# Substitutions in a nanobody designed against SRP19

The nanobody covered a surface of the signal recognition particle 19 kDa protein (SRP19) from Caldisphaera where a helix end and two loops presented hydrophobic side chains and exposed backbone, bordered by lysines. All structures and binding effects described here were computed, and none was measured.

Target sequence: MPKEDKYIIWPCYIDSAISKNNGRKISKGKAVLKPSIEEIINAAKKLGFNAVVEEKKYPRLWIDQTKRIVIPKVSKKRDLLIKISEEIIKARQKSK

Starting nanobody sequence: EVQLVESGGGLVQAGGSLRLSCVASGITLAGKALAWYRQPPGNERDWVATIMVYGTSYADSVKGRFTVSRDNAKNTLYLQMNSLEPEDTATYYCWDTVDNIWGQGTLVTVSS

Predicted structure:
Amino acid sequence: MPKEDKYIIWPCYIDSAISKNNGRKISKGKAVLKPSIEEIINAAKKLGFNAVVEEKKYPRLWIDQTKRIVIPKVSKKRDLLIKISEEIIKARQKSK
Amino acid sequence: EVQLVESGGGLVQAGGSLRLSCVASGITLAGKALAWYRQPPGNERDWVATIMVYGTSYADSVKGRFTVSRDNAKNTLYLQMNSLEPEDTATYYCWDTVDNIWGQGTLVTVSS
């Protein structure tokens, strides 16, 4: 539980395929389908953070997640999650 | 040599304003999320404000009174503090979250 100076971000927090009861932390309309850890890292970097990856088991056994992102506590958590999701959506929409 | 140097602190009466500056040398601030923290006397450091590449964020206790900004050409981070209250008394630090570099701090004292 990140109450001190760090937020823990699991991919399920912003995954539109995951219900709020199963771990999503933002509304489905703000979320993105099956975000990868790499997409989350890149989004955090575009916002200006040096995101740190940790290998941990998500506490709910039916959700198979082994990697999470650690970011300094520098905003309200829900607002940061929405910004990360928005950056992933923008990155997926680019064609080059 | 890499350093962050805060300035602009001082003694001000309640209701007053101060503008803090944090100048970086040896590193470039552009493209980085930067934060202000403060340490009230006898207490731990508390987050105050953050400026990201896109957007800003504020602690509830300062929202509407403080404004964080940056000038990338001057390699400088700012904190405009308005409507100061005695509870804002603290040493204010700037923090480069990417390089994990802190400034030395600048003391702000708000008297009634």

Residues were numbered sequentially along each chain, without an antibody numbering scheme. Initially, the binder's CDR1 and CDR2 met target L47, G48 and F49, while CDR3 touched target F49, P72 and V74. Binder framework and CDR2 residues lined the target loop from K73 to K76. Each mutant was built from and compared with the parent sequence, meaning the best design at that point.

## 1. T50->S

In the T50->S mutant, the binder's hold on the target was predicted to be stronger. Serine at this CDR2 position kept threonine's hydrogen bond to the backbone of target V74 and still lay against that residue, so removing the methyl group may have eased a tight fit. Elsewhere, binder Y37 reached target D5 and binder M52 traded target K83 for V74, while binder V53 lost its backbone hydrogen bond to target L47. The mutant became the parent sequence.

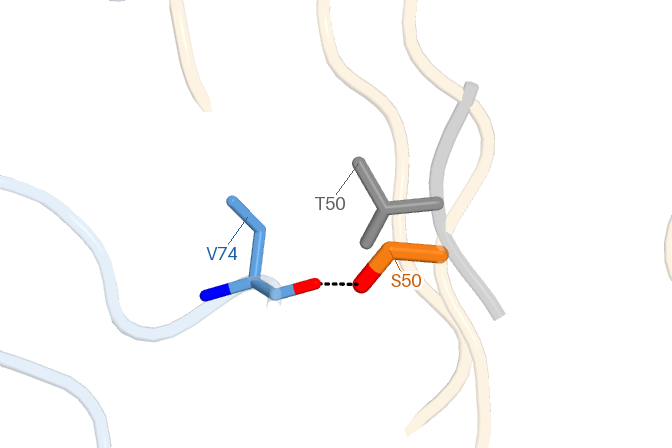
T50->S beside target V74, with the old side chain in gray, the new one in orange and target residues in blue. These views use one predicted model apiece and draw its polar contacts as dashes; the text counts only contacts that most of the models share.

## 2. M52->L and V53->R

The CDR2 substitutions M52->L and V53->R together were predicted to strengthen binding. Leucine contacted target F49 as well as V74, which methionine had already touched. Valine had only grazed target L47, whereas arginine rested against it and hydrogen-bonded to the backbone of target K46, plausibly exploiting a free carbonyl at the helix end. Binder D46 gained a salt bridge with target K73, and binder A33 lost its backbone hydrogen bond to target G48. Neither substitution could be credited separately, and both were carried forward.

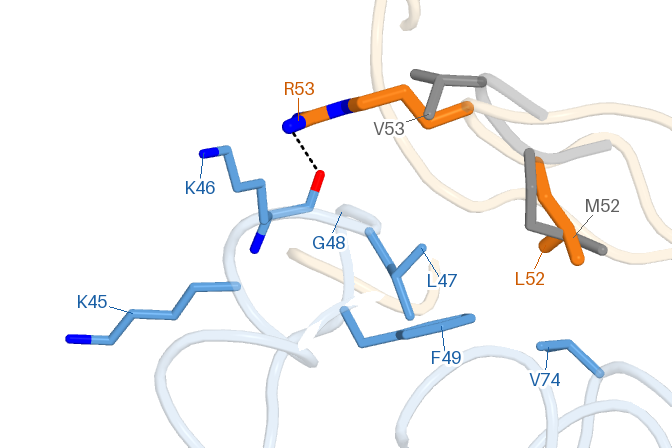
M52->L and V53->R with target K46, L47, F49 and V74.

## 3. S50->T and T97->I

For the binder carrying S50->T and T97->I, predicted association was strongly disfavored relative to the parent sequence. In the parent, S50 bonded to the backbone of target V74, and T97 in CDR3 touched target P72. The mutant could not be placed reliably on the target, so its contacts were unknown and this comparison could not separate the two effects. Both substitutions were discarded.

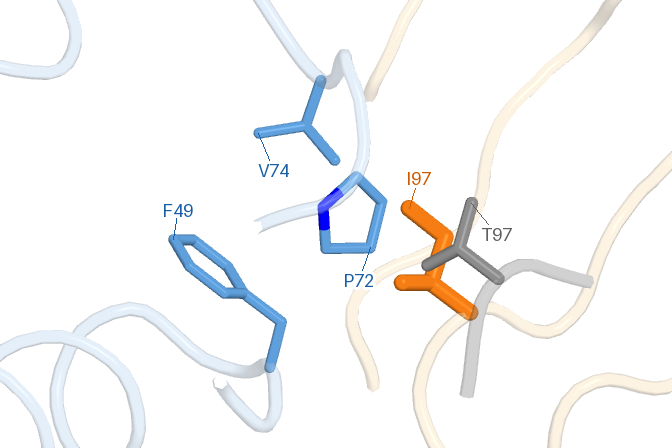
T97->I near target F49, P72 and V74.

## 4. S50->T

The binder bearing S50->T alone greatly underperformed the parent sequence in the predictions. It also lacked a reliable binding orientation, showing that this reversion could suffice to explain the preceding result. Threonine had bonded to target V74 in the starting design, so its methyl group apparently became harder to accommodate once binder positions 52 and 53 had changed. Serine was retained.

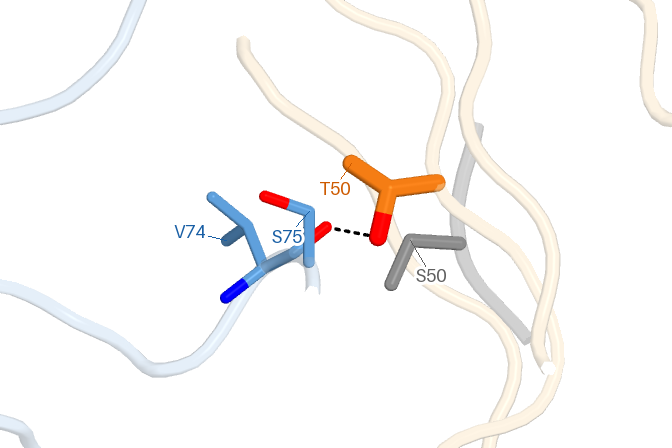
S50->T beside target V74 and S75.

## 5. S50->G

In the S50->G mutant, the predicted hold on the target was weaker. Glycine lost the hydrogen bond to target V74 and made only marginal contact there. Binder A33 regained its backbone bond to target G48, among other shifts, but this evidently did not compensate. Position 50 seemed to need a hydroxyl with minimal bulk, and serine stayed.

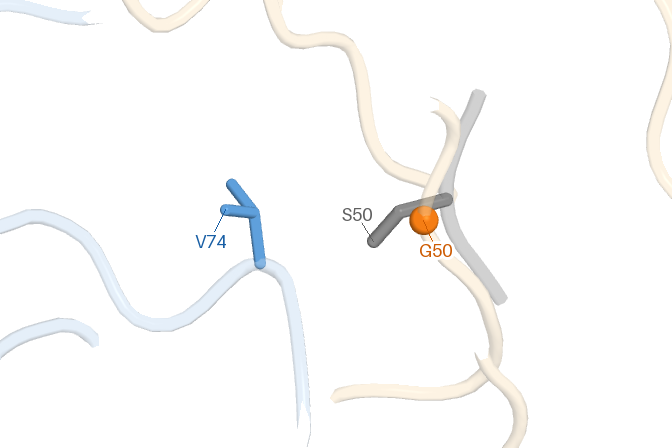
S50->G beside target V74.

## 6. S57->T

The CDR2 substitution S57->T was predicted to leave binding essentially unchanged. Both residues lay against target S75, and no other contact changed. This position apparently had room for a methyl group but gained nothing from it, so the parent sequence was kept.

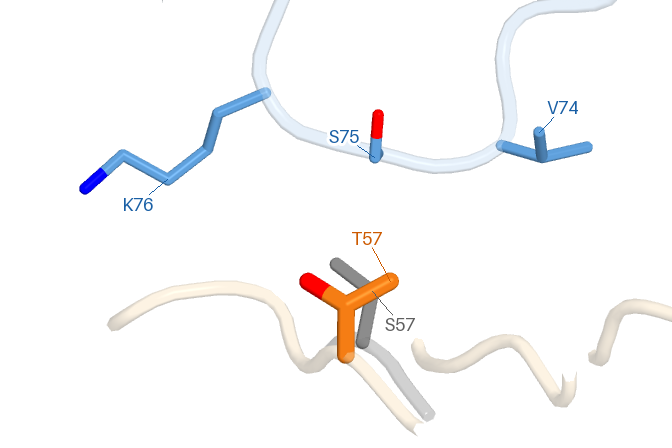
S57->T near target V74, S75 and K76.

## 7. R53->Y

For the binder carrying R53->Y, computed association was disfavored relative to the parent sequence. Tyrosine merely brushed target K46 and L47, giving up arginine's hydrogen bond to the former and close contact with the latter, although binder W47 gained a bond to the backbone of target V74. A long, flexible hydrogen-bond donor probably suited the helix end better than a rigid ring. Arginine was retained.

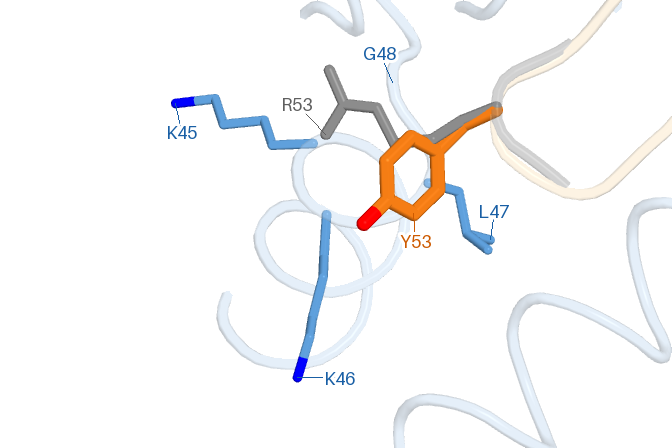
R53->Y near target K45, K46, L47 and G48.

## 8. A35->L

The binder bearing A35->L was predicted to perform far worse than the parent sequence. Alanine, at the end of CDR1, had scarcely reached target V74. Leucine made fuller contact, but the salt bridge between binder D46 and target K73 disappeared. The added bulk may have displaced the target loop instead of filling a cavity, and the substitution was dropped.

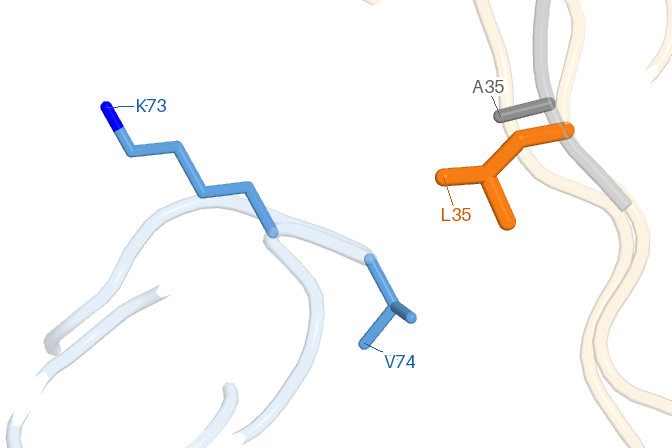
A35->L beside target K73 and V74.

## 9. L52->I

In the L52->I mutant, the modelled hold on the target was much weaker. Leucine had fitted against target F49 and V74, whereas isoleucine only skimmed target L47 and V74. Binder Y54 also lost target F49, and the salt bridge from binder D46 to target K73 broke, although binder A33 recovered its bond to target G48. Because these residues are isomers, branching next to the backbone was a likelier cause than hydrophobicity. Leucine stayed.

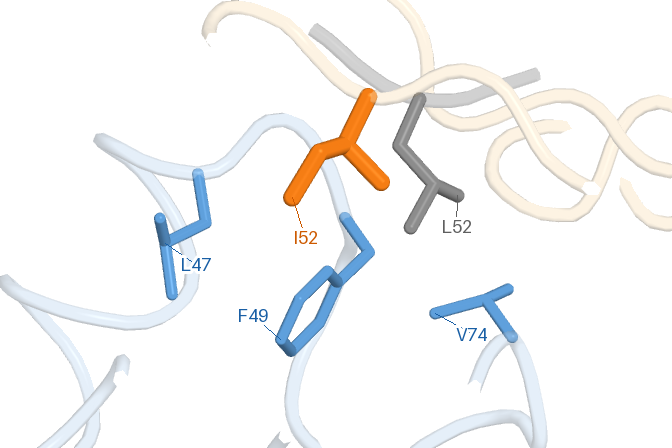
L52->I among target L47, F49 and V74.

## 10. T97->Y

The CDR3 substitution T97->Y was predicted to weaken binding greatly. Tyrosine kept threonine's contact with target P72, reached target F49 and hydrogen-bonded to the backbone of target N50, while binder W95 lost contact with target D5. The ring may have pushed CDR3 out of position, but the contacts did not clearly explain so large an effect. Threonine was retained.

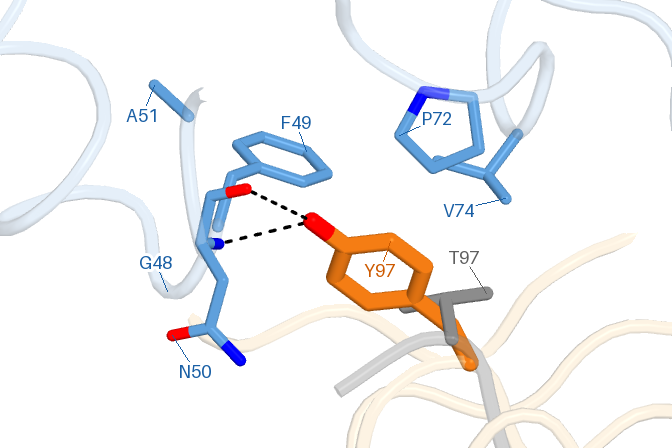
T97->Y near target F49, N50, P72 and V74.

## 11. A35->P

For the binder carrying A35->P, predicted association was heavily disfavored relative to the parent sequence. Alanine had lightly touched target V74, but no dependable arrangement emerged for the mutant complex. Proline lacks a backbone amide hydrogen and may have distorted the binder strand beneath the interface. It was not adopted.

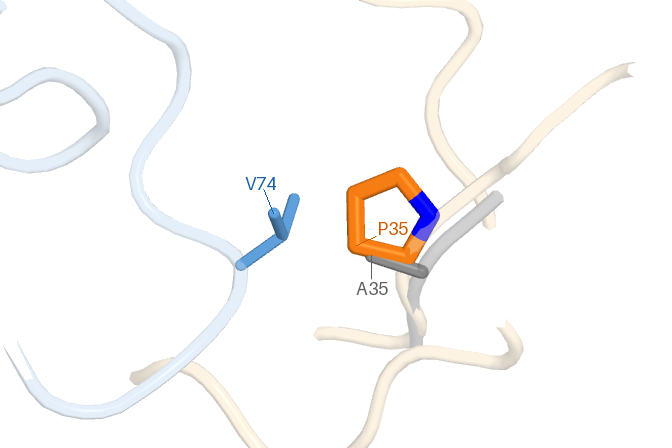
A35->P beside target V74, with the mutant overlaid on the earlier design's pose.

## 12. A35->Y

The binder bearing A35->Y fell far short of the parent sequence in the predictions. Its placement on the target was uncertain, so no new contacts could be assigned. Together with the leucine and proline results, this suggested that the space beside target V74 suited a small residue that left the backbone undisturbed. Alanine stayed.

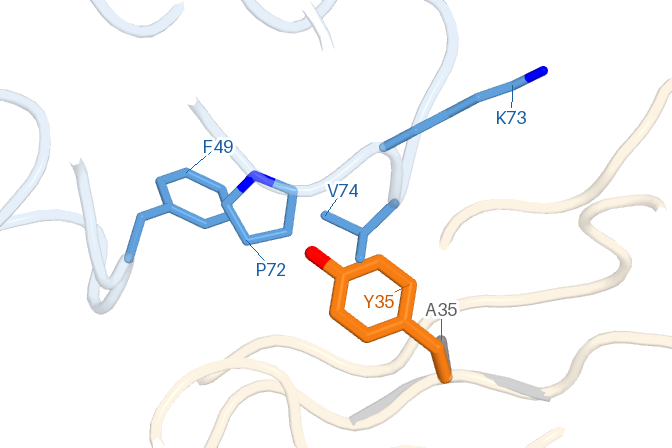
A35->Y near target F49, P72, K73 and V74, with the mutant overlaid on the earlier design's pose.

## 13. Y54->R

In the Y54->R mutant, the hold on the target was predicted to be stronger. Tyrosine at this CDR2 position had leaned against target L47, F49 and K83. Arginine instead formed a salt bridge with target E87, despite approaching the similarly charged target K90. Binder A33 regained its contact and backbone bond with target G48, and binder L52 reached target K83, while binder V98 lost a hydrogen bond to target N50. The charge pair and the resettled loops probably outweighed these costs. This mutant became the parent sequence.

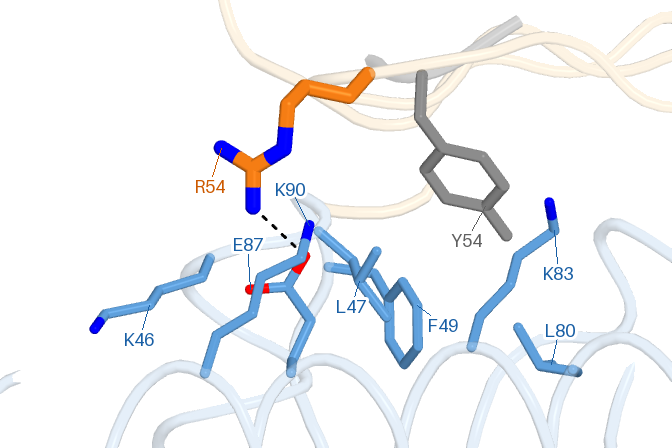
Y54->R near target L47, F49, K83, E87 and K90.

## 14. T97->S

The CDR3 substitution T97->S was predicted to weaken binding sharply. Serine still touched target P72, but binder A33 and R53 both lost side-chain packing with target G48, and A33 picked up target V74. Threonine's branched shape may have helped position the loops, although these modest shifts did not fully account for the result. Threonine was kept.

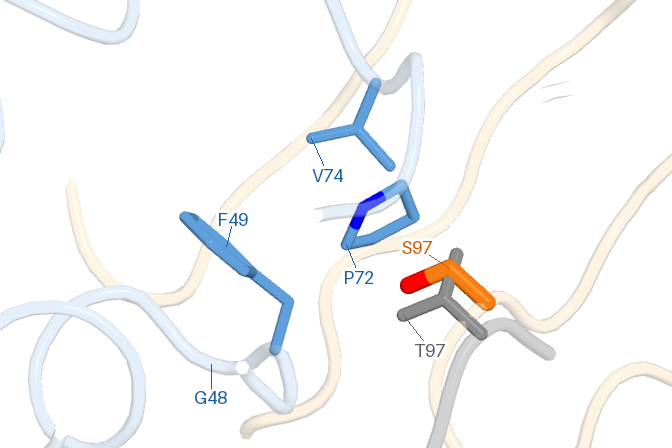
T97->S near target G48, F49, P72 and V74.

## 15. W95->N

For the binder carrying W95->N, computed association was strongly disfavored relative to the parent sequence. The tryptophan, at the base of CDR3, had spanned target D5 and P72, and without it the complex had no trustworthy geometry. Asparagine was probably too small and polar to replace that broad ring surface, and it was not carried forward.

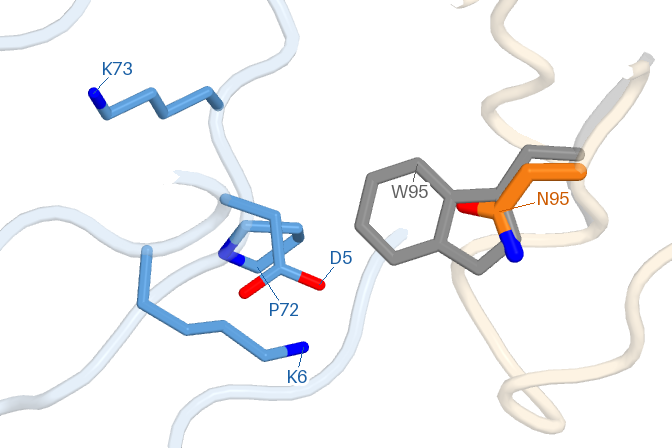
W95->N near target D5, K6, P72 and K73.

## 16. W95->D

The binder bearing W95->D was predicted to underperform the parent sequence by a wide margin. Aspartate made no persistent target contact in place of those with D5 and P72, though binder T97 gained one with target V74. Repulsion from target D5 was possible, but the similar result with neutral asparagine pointed to the missing ring as the shared cause. Tryptophan stayed.

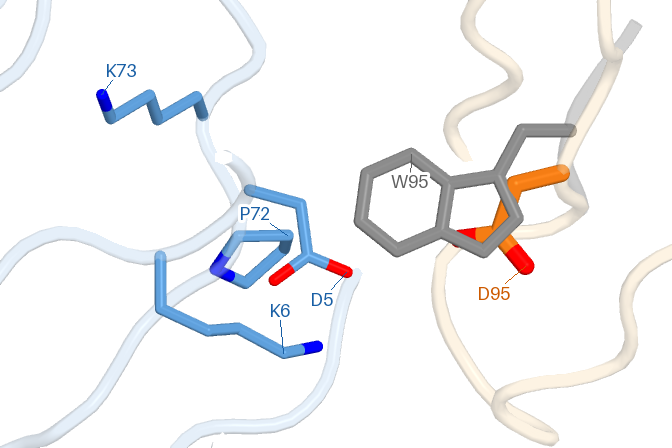
W95->D near target D5, K6, P72 and K73.

## 17. L52->T

In the L52->T mutant, the predicted hold on the target was far weaker. Leucine had nestled among target L47, V74 and K83, whereas the mutant gave no credible bound model. Threonine is shorter, more polar and, like isoleucine, branched next to the backbone, so it probably fitted this patch poorly. Leucine was retained.

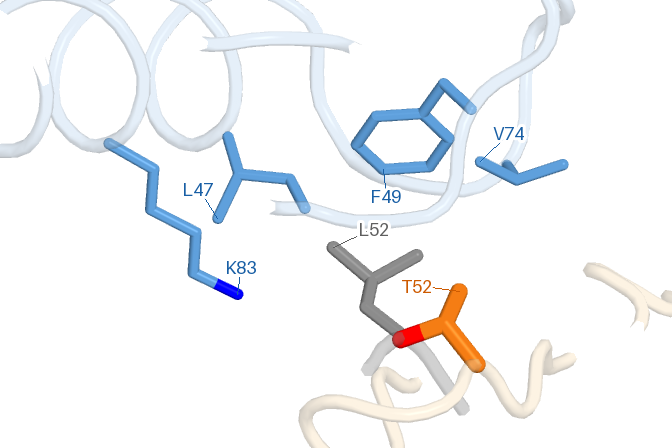
L52->T among target L47, F49, V74 and K83.

## 18. L52->I and T97->R

Combining L52->I in CDR2 with T97->R in CDR3 was predicted to weaken binding severely. The parent's contacts from L52 to target L47, V74 and K83, and from T97 to target P72, could not be followed because the mutant's placement was unreliable. Isoleucine alone had been strongly disfavored in an earlier parent, so arginine's own effect remained unknown. Neither was adopted.

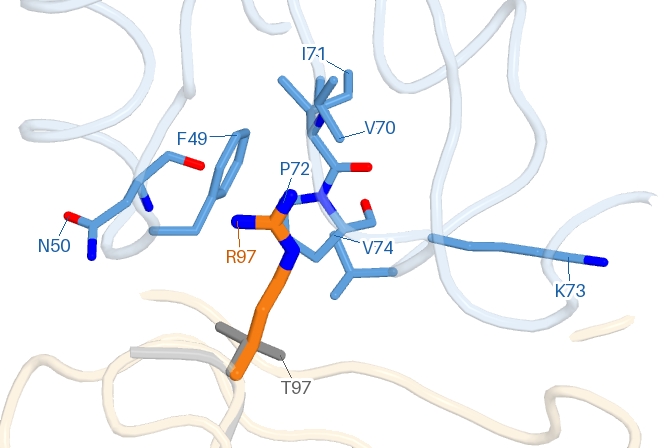
T97->R near target F49, N50, P72 and V74, with the mutant overlaid on the earlier design's pose.

## Final design and target preferences

The best design was mutant 13, which carried T50->S, M52->L, V53->R and Y54->R. It was predicted to bind far better than the starting nanobody, with moderate confidence in the modelled interface.

Final nanobody sequence: EVQLVESGGGLVQAGGSLRLSCVASGITLAGKALAWYRQPPGNERDWVASILRRGTSYADSVKGRFTVSRDNAKNTLYLQMNSLEPEDTATYYCWDTVDNIWGQGTLVTVSS

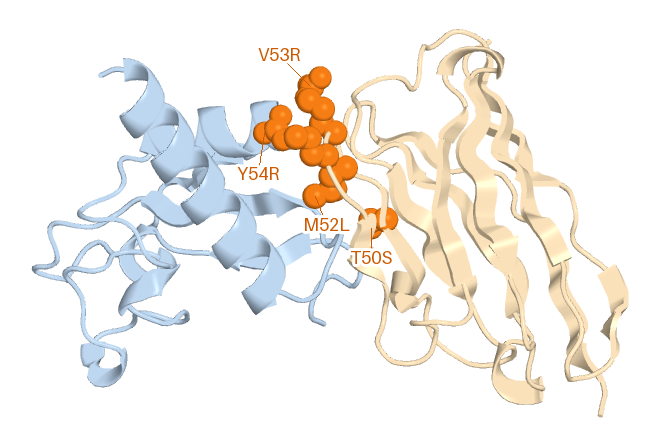
The final complex, with the target in pale blue, the binder in pale orange and side chains that differ from the start as orange spheres.

The predictions favored a close fit around target V74, with a small hydroxyl residue at binder position 50 to bond to its backbone, leucine at 52 to cover the adjoining hydrophobic patch, and alanine at 35. They favored arginine at binder position 53, donating hydrogen bonds to the backbone of target K45 and K46, and at 54, pairing with target E87. Against target P72, they preferred tryptophan at binder position 95 and threonine at 97, while position 57 accepted serine or threonine. Binder A33, Y37, W47 and D60 also contacted the target, but were never varied.

The predictions disfavored bulk or proline at binder position 35, glycine or threonine at 50, branching next to the backbone at 52, tyrosine at 53 or 54, small polar residues at 95, and serine or tyrosine at 97. Overall, they favored precisely shaped side chains at the center and long polar ones toward the target helices, rather than larger residues that simply added contacts.